# Reading a minibinder's interface with an SCP2 domain-containing protein

A tryptophan, the only one in the target sequence, sits on a helix among the methionines, leucines and phenylalanines of this binding site. The target is an SCP2 domain-containing protein, and the binder is a 73-residue minibinder with three helices.

Target sequence: MATIEEIKNALNNWAKMLENPEIAEEFEGYNKTMQFIFPDINLNLQLVFKDKTAKVVDGFNDKAEMSLKVNSDLFMGISTGDIDPMEAFMNGELKPKGDLADLEKLEIFMDID

Starting binder: MTEEEKKEVLEKWIKILKKMIKFFKKIGLEKSAKETEKFLKLVEKNKDNFDYISPIVILFIFVHMMIKAVLNN

The predicted pose of the binder on its target:
Amino acid sequence: MATIEEIKNALNNWAKMLENPEIAEEFEGYNKTMQFIFPDINLNLQLVFKDKTAKVVDGFNDKAEMSLKVNSDLFMGISTGDIDPMEAFMNGELKPKGDLADLEKLEIFMDID
Amino acid sequence: MTEEEKKEVLEKWIKILKKMIKFFKKIGLEKSAKETEKFLKLVEKNKDNFDYISPIVILFIFVHMMIKAVLNN
Repeated sequence: MATIEEIKNALNNWAKMLENPEIAEEFEGYNKTMQFIFPDINLNLQLVFKDKTAKVVDGFNDKAEMSLKVNSDLFMGISTGDIDPMEAFMNGELKPKGDLADLEKLEIFMDID
Repeated sequence: MTEEEKKEVLEKWIKILKKMIKFFKKIGLEKSAKETEKFLKLVEKNKDNFDYISPIVILFIFVHMMIKAVLNN
């Protein structure tokens, strides 16, 4: 169902949100990595935040401050609205790690609009 | 994506956001419910700009589910 290219496009769309200067300013000095682990296709990707920019990087990073472990089909199904995220949450299919403060920083993307 | 497909996906997201509001109220997370209600208004306001609103909606859903999973674990 999900391809590596579809997943990378989704993450790149998130990274592109920092092209908005109002969002980018909120990430000044924010140097953190959010890792995505897709066990069903043995894929590891990183969203690397570096001084008002973000980019998608291949591979595993054992020092990433945040991570989400989720199967690729579930990730894309939630993204397209085909899968109920509340059901995935209750079944333990979303396995995040990270300090609450780091995860709450990501809420800024929603405050700009 | 065709315009019809965009409209269908947007309607699915709105339904999901409404379910999230009910869920948050049910488990006593009133702050999260209010934030989701506010976000739902933003989504409805931007129905005609799918390319703009799409990544924001998806991120909202994932961020809030991740935060709740961390707090619940």

Every structure and every change in binding described here comes from computation, with nothing measured in a laboratory.

The tryptophan is target W14, and binder helix 3 runs past it along the hydrophobic surface. Helix 1 lies beside target residues S79 to M86, while helix 2 approaches target E107 and M110. Each step makes one or two swaps in the parent sequence, meaning the best binder so far.

## Around target P85 and W14

Step 1. What happens with I16K/N72D, which puts charges on binder helices 1 and 3?

Prediction: The pair is deleterious. In the parent sequence, I16 rests against target G81 and P85, while N72 only grazes target F89. The variant cannot be placed reliably, so its contacts are unknown. Lysine may suit the nonpolar contact poorly, but the two swaps cannot be judged separately.

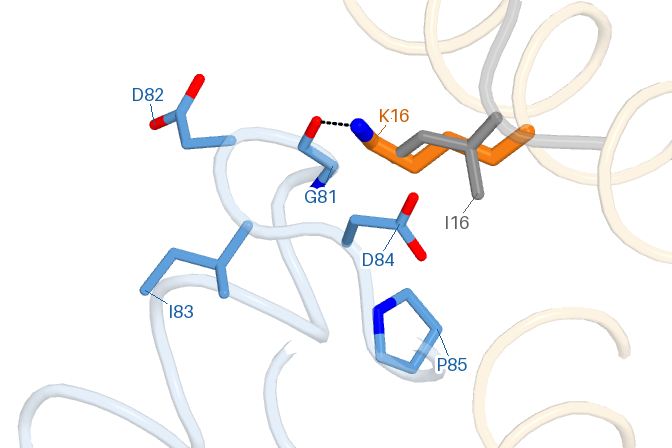
I16K beside target G81 to P85, with the old side chain gray, the new one orange and target residues blue. In every panel, a dashed line is a polar contact in that particular model; only those that persist from model to model count as bonds in the text.

Step 2. How does M65F, an aromatic ring on helix 3, fare?

Prediction: It is expected to bind worse. Binder M65 fits among target P85, M86 and L94, and no dependable arrangement emerges for phenylalanine. A rigid ring may be unable to follow a contour that flexible methionine can.

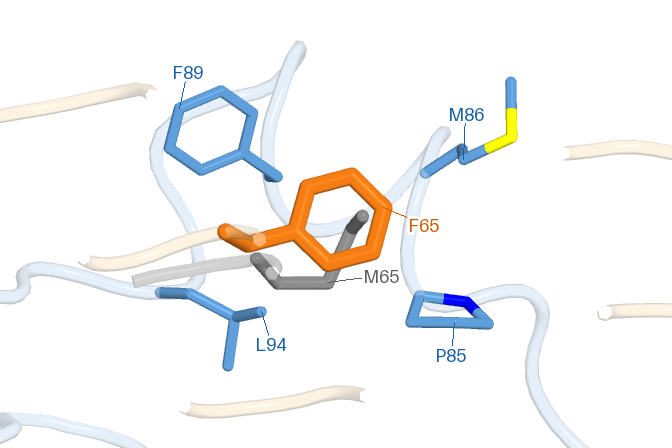
M65F among target P85, M86, F89 and L94.

Step 3. What about M20Y/P55V, on helices 1 and 3?

Prediction: This is strongly deleterious. Binder M20 touches target M86, and binder P55 touches target N13 and M17. One swap adds bulk and the other removes proline's ring, but the variant's position is too uncertain to show which matters.

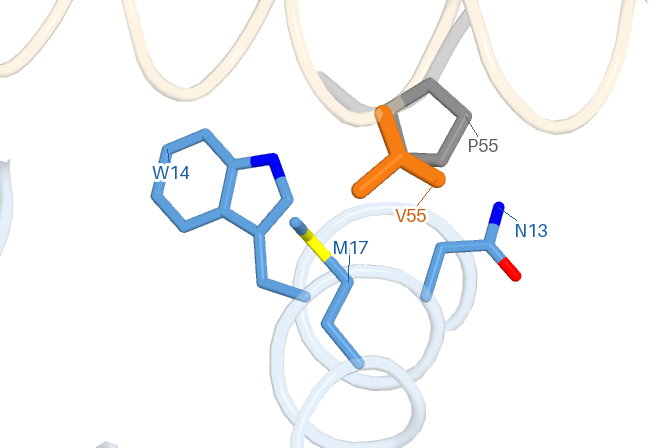
P55V, overlaid on the earlier design's pose, near target N13, W14 and M17.

Step 4. What does a small acid do on helix 3, as in M65D?

Prediction: Modelled binding is worse. Again there is no trustworthy structure. Aspartate probably cannot replace methionine's nonpolar contact with target P85, M86 and L94. Together with M65F, this suggests that both shape and hydrophobicity count here.

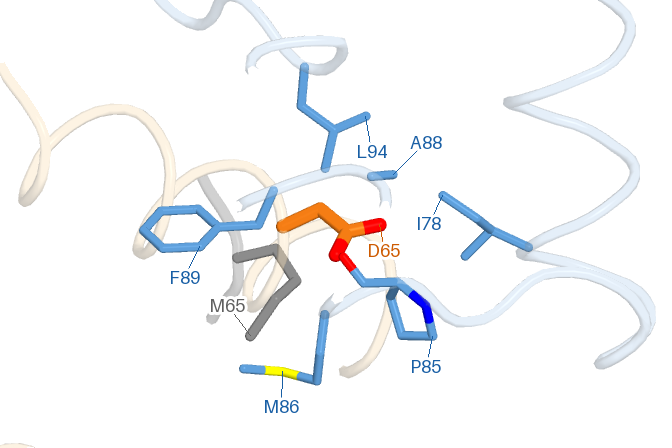
M65D, overlaid on the earlier design's pose, with target P85, M86, F89 and L94.

Step 5. Suppose K68L removes a charge near the end of helix 3. What follows?

Prediction: The swap is strongly beneficial, and it enters the parent sequence. Both lysine and leucine lie against target F89, but leucine offers the ring a wholly nonpolar surface with no charge to keep hydrated, which may explain the gain. Binder M66 also picks up a contact with target L103.

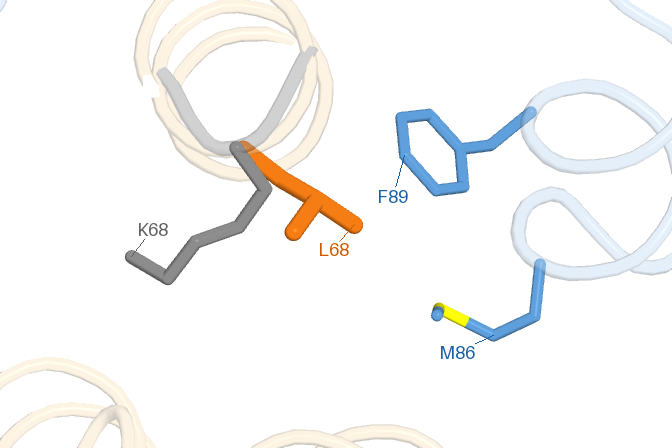
K68L beside target M86 and F89.

## Target M110, S79 and M17

Step 6. How does the middle of helix 3 respond to V63F?

Prediction: The variant is computed to bind far worse. Valine meets target L106 and M110, whereas phenylalanine meets E104 and M110. Binder F39 and I56 both lose target M110, and binder M66 loses target L103, as though the ring were wedging neighbouring surfaces apart.

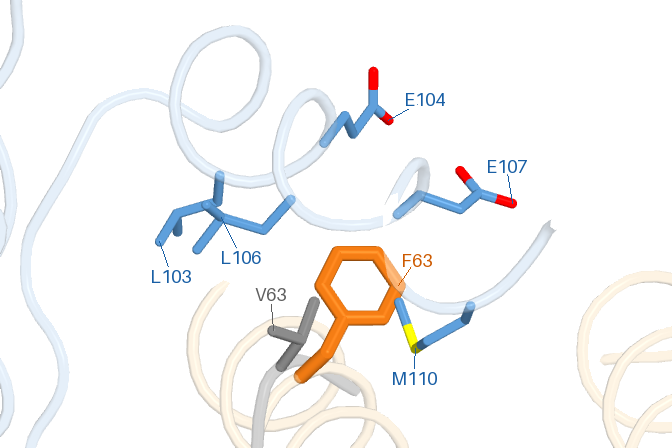
V63F among target L103, E104, L106, E107 and M110.

Step 7. What comes of W13D on helix 1?

Prediction: It is strongly deleterious. Binder W13 hydrogen-bonds to the backbone of target S79, while aspartate hardly reaches S79 or G81. Binder M66 also loses target L103. A short, charged side chain probably covers this stretch of target backbone poorly.

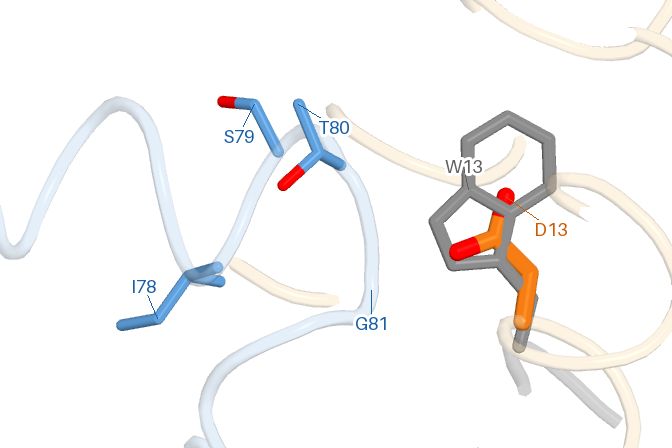
W13D beside target I78, S79, T80 and G81.

Step 8. And if that position stays aromatic, with W13Y?

Prediction: This is deleterious too, though less so. Tyrosine keeps a hydrogen bond to the target S79 backbone and touches G81, while binder I56 loses target M110. The hydrogen bond alone is evidently not enough to match tryptophan, and the local contacts do not explain the shortfall.

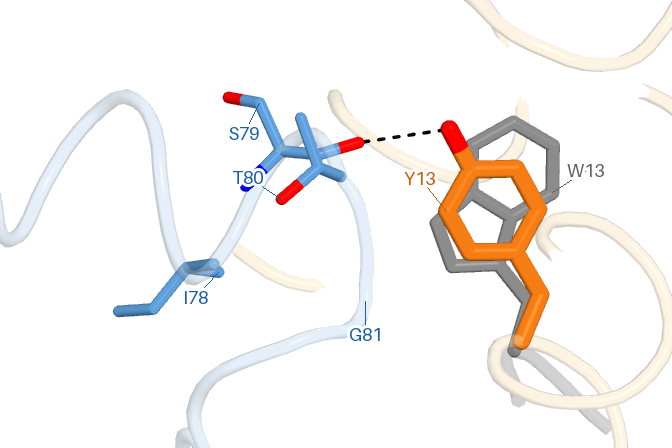
W13Y next to target I78 to G81.

Step 9. What does P55A do at the start of helix 3?

Prediction: Expected binding is far worse. In the current parent sequence, the backbone of P55 hydrogen-bonds to target W14. Alanine only brushes target N13, W14 and M17, and binder I56 loses target M110. Binder E35 moves away from the like charge of target E107, without rescuing the design. Proline's constrained ring may hold the backbone where the tryptophan can reach it.

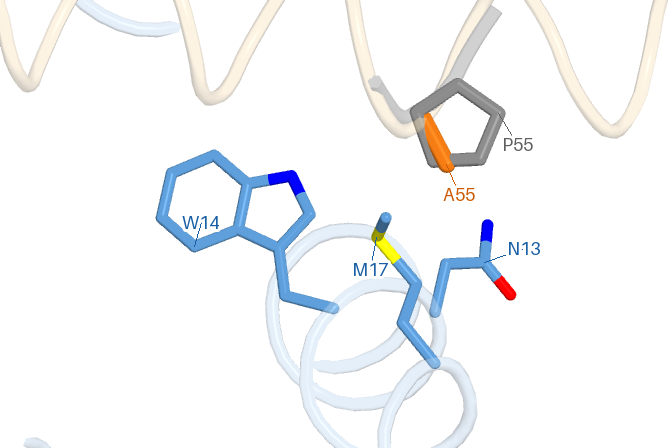
P55A near target N13, W14 and M17.

Step 10. One residue along, what is the effect of I56R?

Prediction: It is beneficial, and joins K68L in the parent sequence. Isoleucine contacts target M17 and M110, and arginine keeps only M17, so packing does not explain the gain. A positive charge may suit this acidic target, although no salt bridge appears for the arginine.

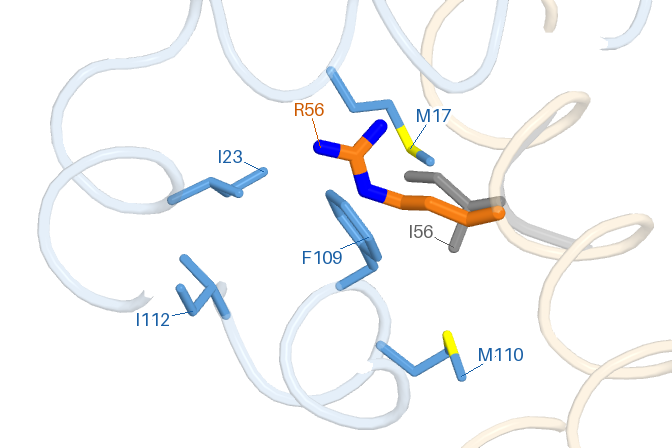
I56R with target M17, I23, F109, M110 and I112.

## Along binder helix 3

Step 11. How does V63W, the largest side chain, fare in mid-helix?

Prediction: It is modelled to bind worse. Binder V63 now touches only target L106. Tryptophan keeps that contact and adds M110, but binder I67 loses target E104. A like-charge approach between binder E35 and target D111 also disappears. Both aromatic swaps at position 63 do poorly, suggesting that room is limited.

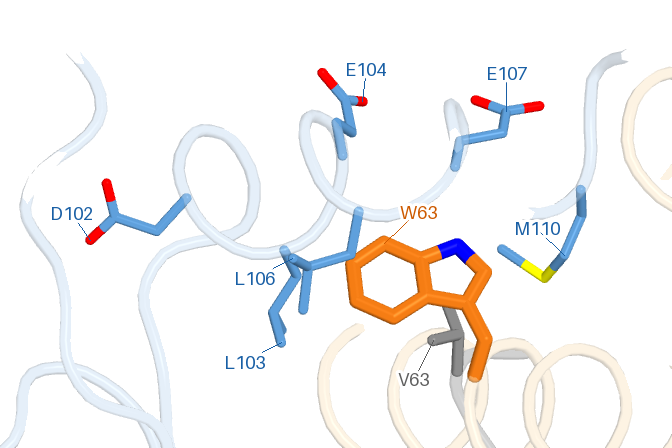
V63W among target L103, E104, L106, E107 and M110.

Step 12. What if P55Y/M66L changes two parts of helix 3 at once?

Prediction: The combination is deleterious. Tyrosine keeps the backbone hydrogen bond to target W14 and the contact with N13, adds a hydrogen bond to N9 and a contact with A10, and gives up M17. Leucine retains methionine's contacts with target L68, P96 and L103 but misses M34. Neither swap is tested alone, so the cost cannot be assigned.

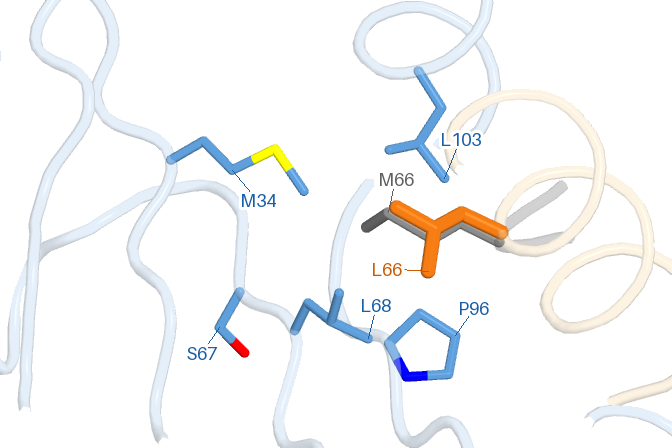
M66L with target M34, S67, L68, P96 and L103.

Step 13. Where does I16Y/I67V lead, enlarging a side chain on helix 1 and trimming one on helix 3?

Prediction: The pair is about neutral, and the parent sequence stays. Tyrosine keeps target G81 and P85, adds I83 and D84, and hydrogen-bonds to the G81 backbone. Valine keeps target L100 but loses L103 and E104. Elsewhere, binder L68 gains target M86, binder W13 loses its bond to target S79, and binder E35 leaves target D111. Gains and losses may cancel.

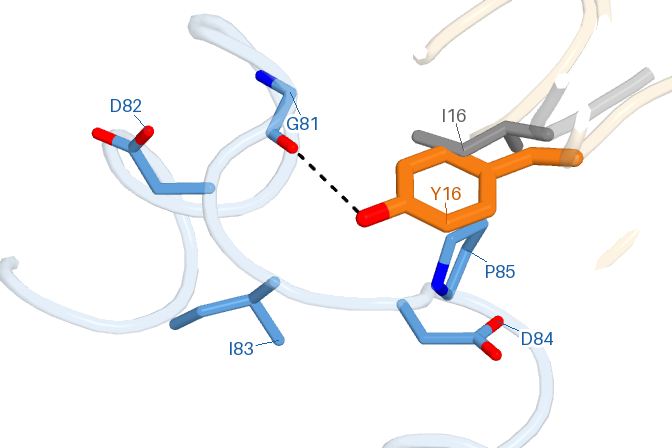
I16Y along target G81 to P85.

Step 14. What happens when M66G removes a side chain altogether?

Prediction: The swap is roughly neutral and is not kept. Methionine reaches target M34, L68, P96 and L103, while glycine scarcely meets the last two. Binder I67 loses target E104, and binder H64 gains a hydrogen bond to target E107. That bond may compensate in part, but the contacts leave this tolerance largely unexplained.

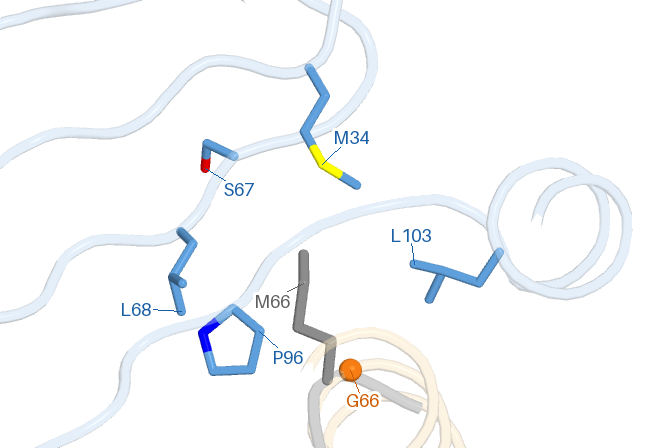
M66G facing target M34, S67, L68, P96 and L103.

Step 15. Does H64Q, one polar residue for another, shift anything?

Prediction: Computed binding is about the same, so histidine remains. It rests against target E107, to which glutamine forms a hydrogen bond. Binder K45 gains a salt bridge to target D113, while binder L59 loses target M110. New polar contacts compete with water and may bring little net gain.

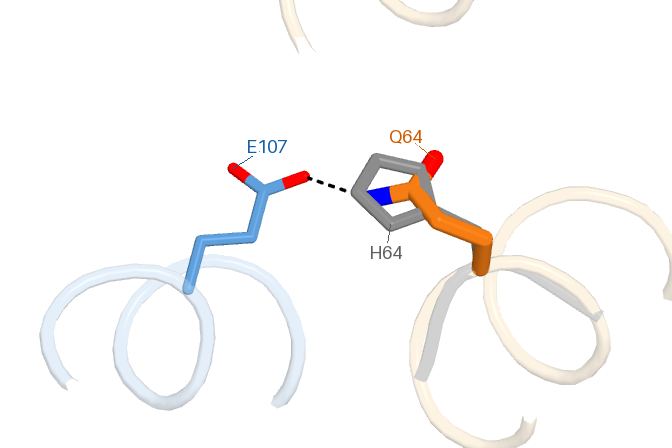
H64Q beside target E107.

Step 16. What should we expect from R56Q/F62M, both on helix 3?

Prediction: The pair is strongly deleterious. Glutamine touches target M17 as arginine does, but lacks its charge. Binder F62 sits among target W14, L68, F75 and I78, and methionine keeps all but L68. Binder E35 also moves away from target E107. The lost charge, the lost ring or both could be responsible.

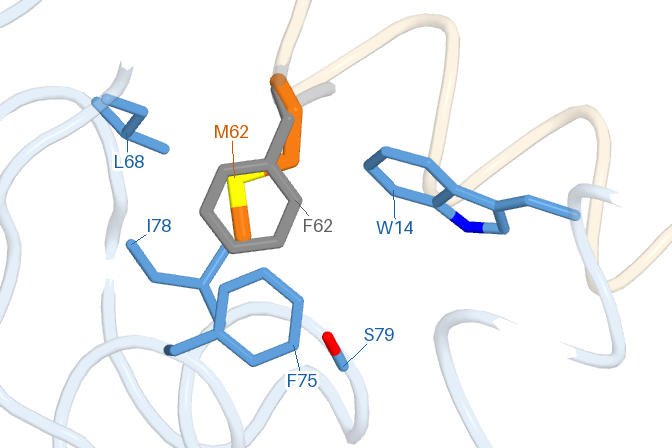
F62M among target W14, L68, F75, I78 and S79.

Step 17. How does H64F, a nonpolar ring in place of a polar one, compare?

Prediction: It is expected to bind worse. Phenylalanine keeps the contact with target E107 and adds M110. Since histidine and glutamine perform alike, a reasonable inference is that the target's glutamate prefers a neighbour able to hydrogen-bond.

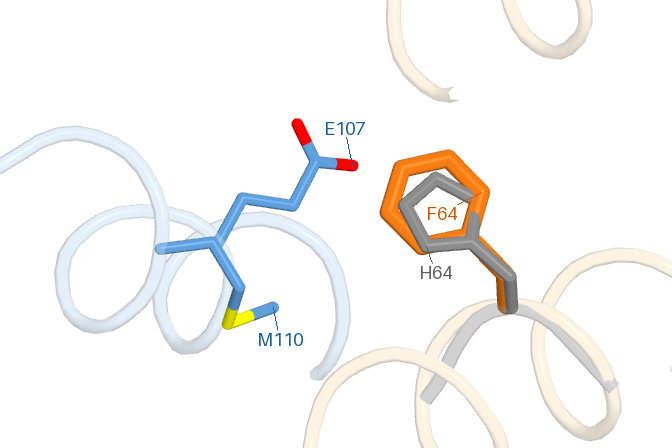
H64F beside target E107 and M110.

## The flanking helices and the aromatic cluster

Step 18. What results from W13L/S32Y, on helices 1 and 2?

Prediction: The pair is beneficial, and both swaps enter the parent sequence. Leucine gives up the hydrogen bond to target S79 and lies against G81. Binder S32 has no consistent partner, whereas the longer tyrosine hydrogen-bonds to target E104. Binder V9 gains target T80, and binder E35 leaves the like charge of target D111. Either swap could carry the gain.

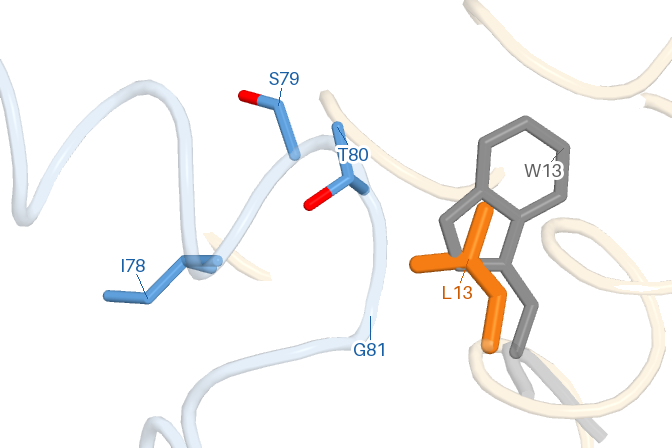
W13L beside target I78, S79, T80 and G81.

Step 19. What does F62V, a smaller hydrophobic residue on helix 3, do?

Prediction: It is deleterious. Of phenylalanine's target partners W14, L68, F75 and I78, valine reaches only W14. It probably leaves the pocket underfilled, and a new contact between binder F23 and target F89 does not make up the difference.

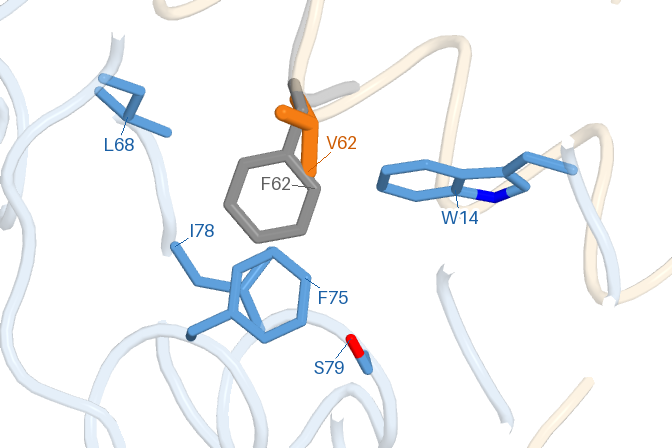
F62V among target W14, L68, F75, I78 and S79.

## The whole interface

The best design of the series is the one from step 18. It carries W13L/S32Y/I56R/K68L and is predicted to bind far better than the start, with a confidently modelled interface.

Final binder: MTEEEKKEVLEKLIKILKKMIKFFKKIGLEKYAKETEKFLKLVEKNKDNFDYISPRVILFIFVHMMILAVLNN

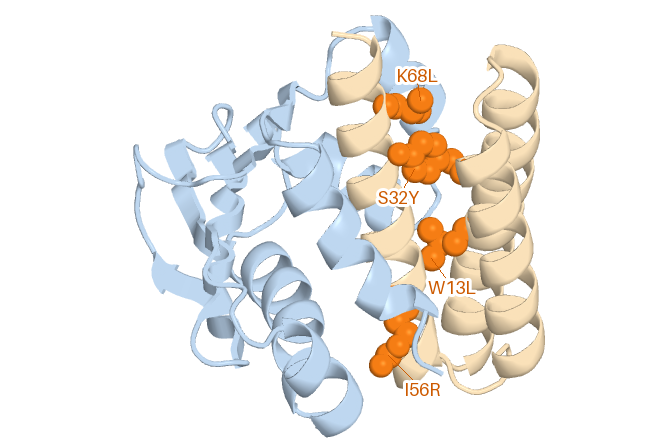
The final complex, with the target pale blue, the binder pale orange and side chains that differ from the start as orange spheres.

What, then, does this target want? The predictions favor a helix 3 with closely fitted hydrophobic side chains. That means proline at binder position 55 beside target W14, phenylalanine at 62 in the pocket that W14 lines, and a small valine at 63 against target L106. Further along, they favor flexible methionine at binder position 65 and leucine at 68 against target F89, the largest gain from a single swap.

Around that core, they favor arginine over isoleucine at binder position 56, and histidine or glutamine at 64 beside target E107. Binder L13 and Y32 are supported only as a pair. Binder M66 looks well packed yet can give way to glycine, so contacts alone do not establish a residue's importance.

In the binder, the predictions argue against large aromatics at 63, phenylalanine at 64 or 65, aspartate at 13 or 65, tyrosine at 13, a small side chain at 62, and replacing the proline at 55.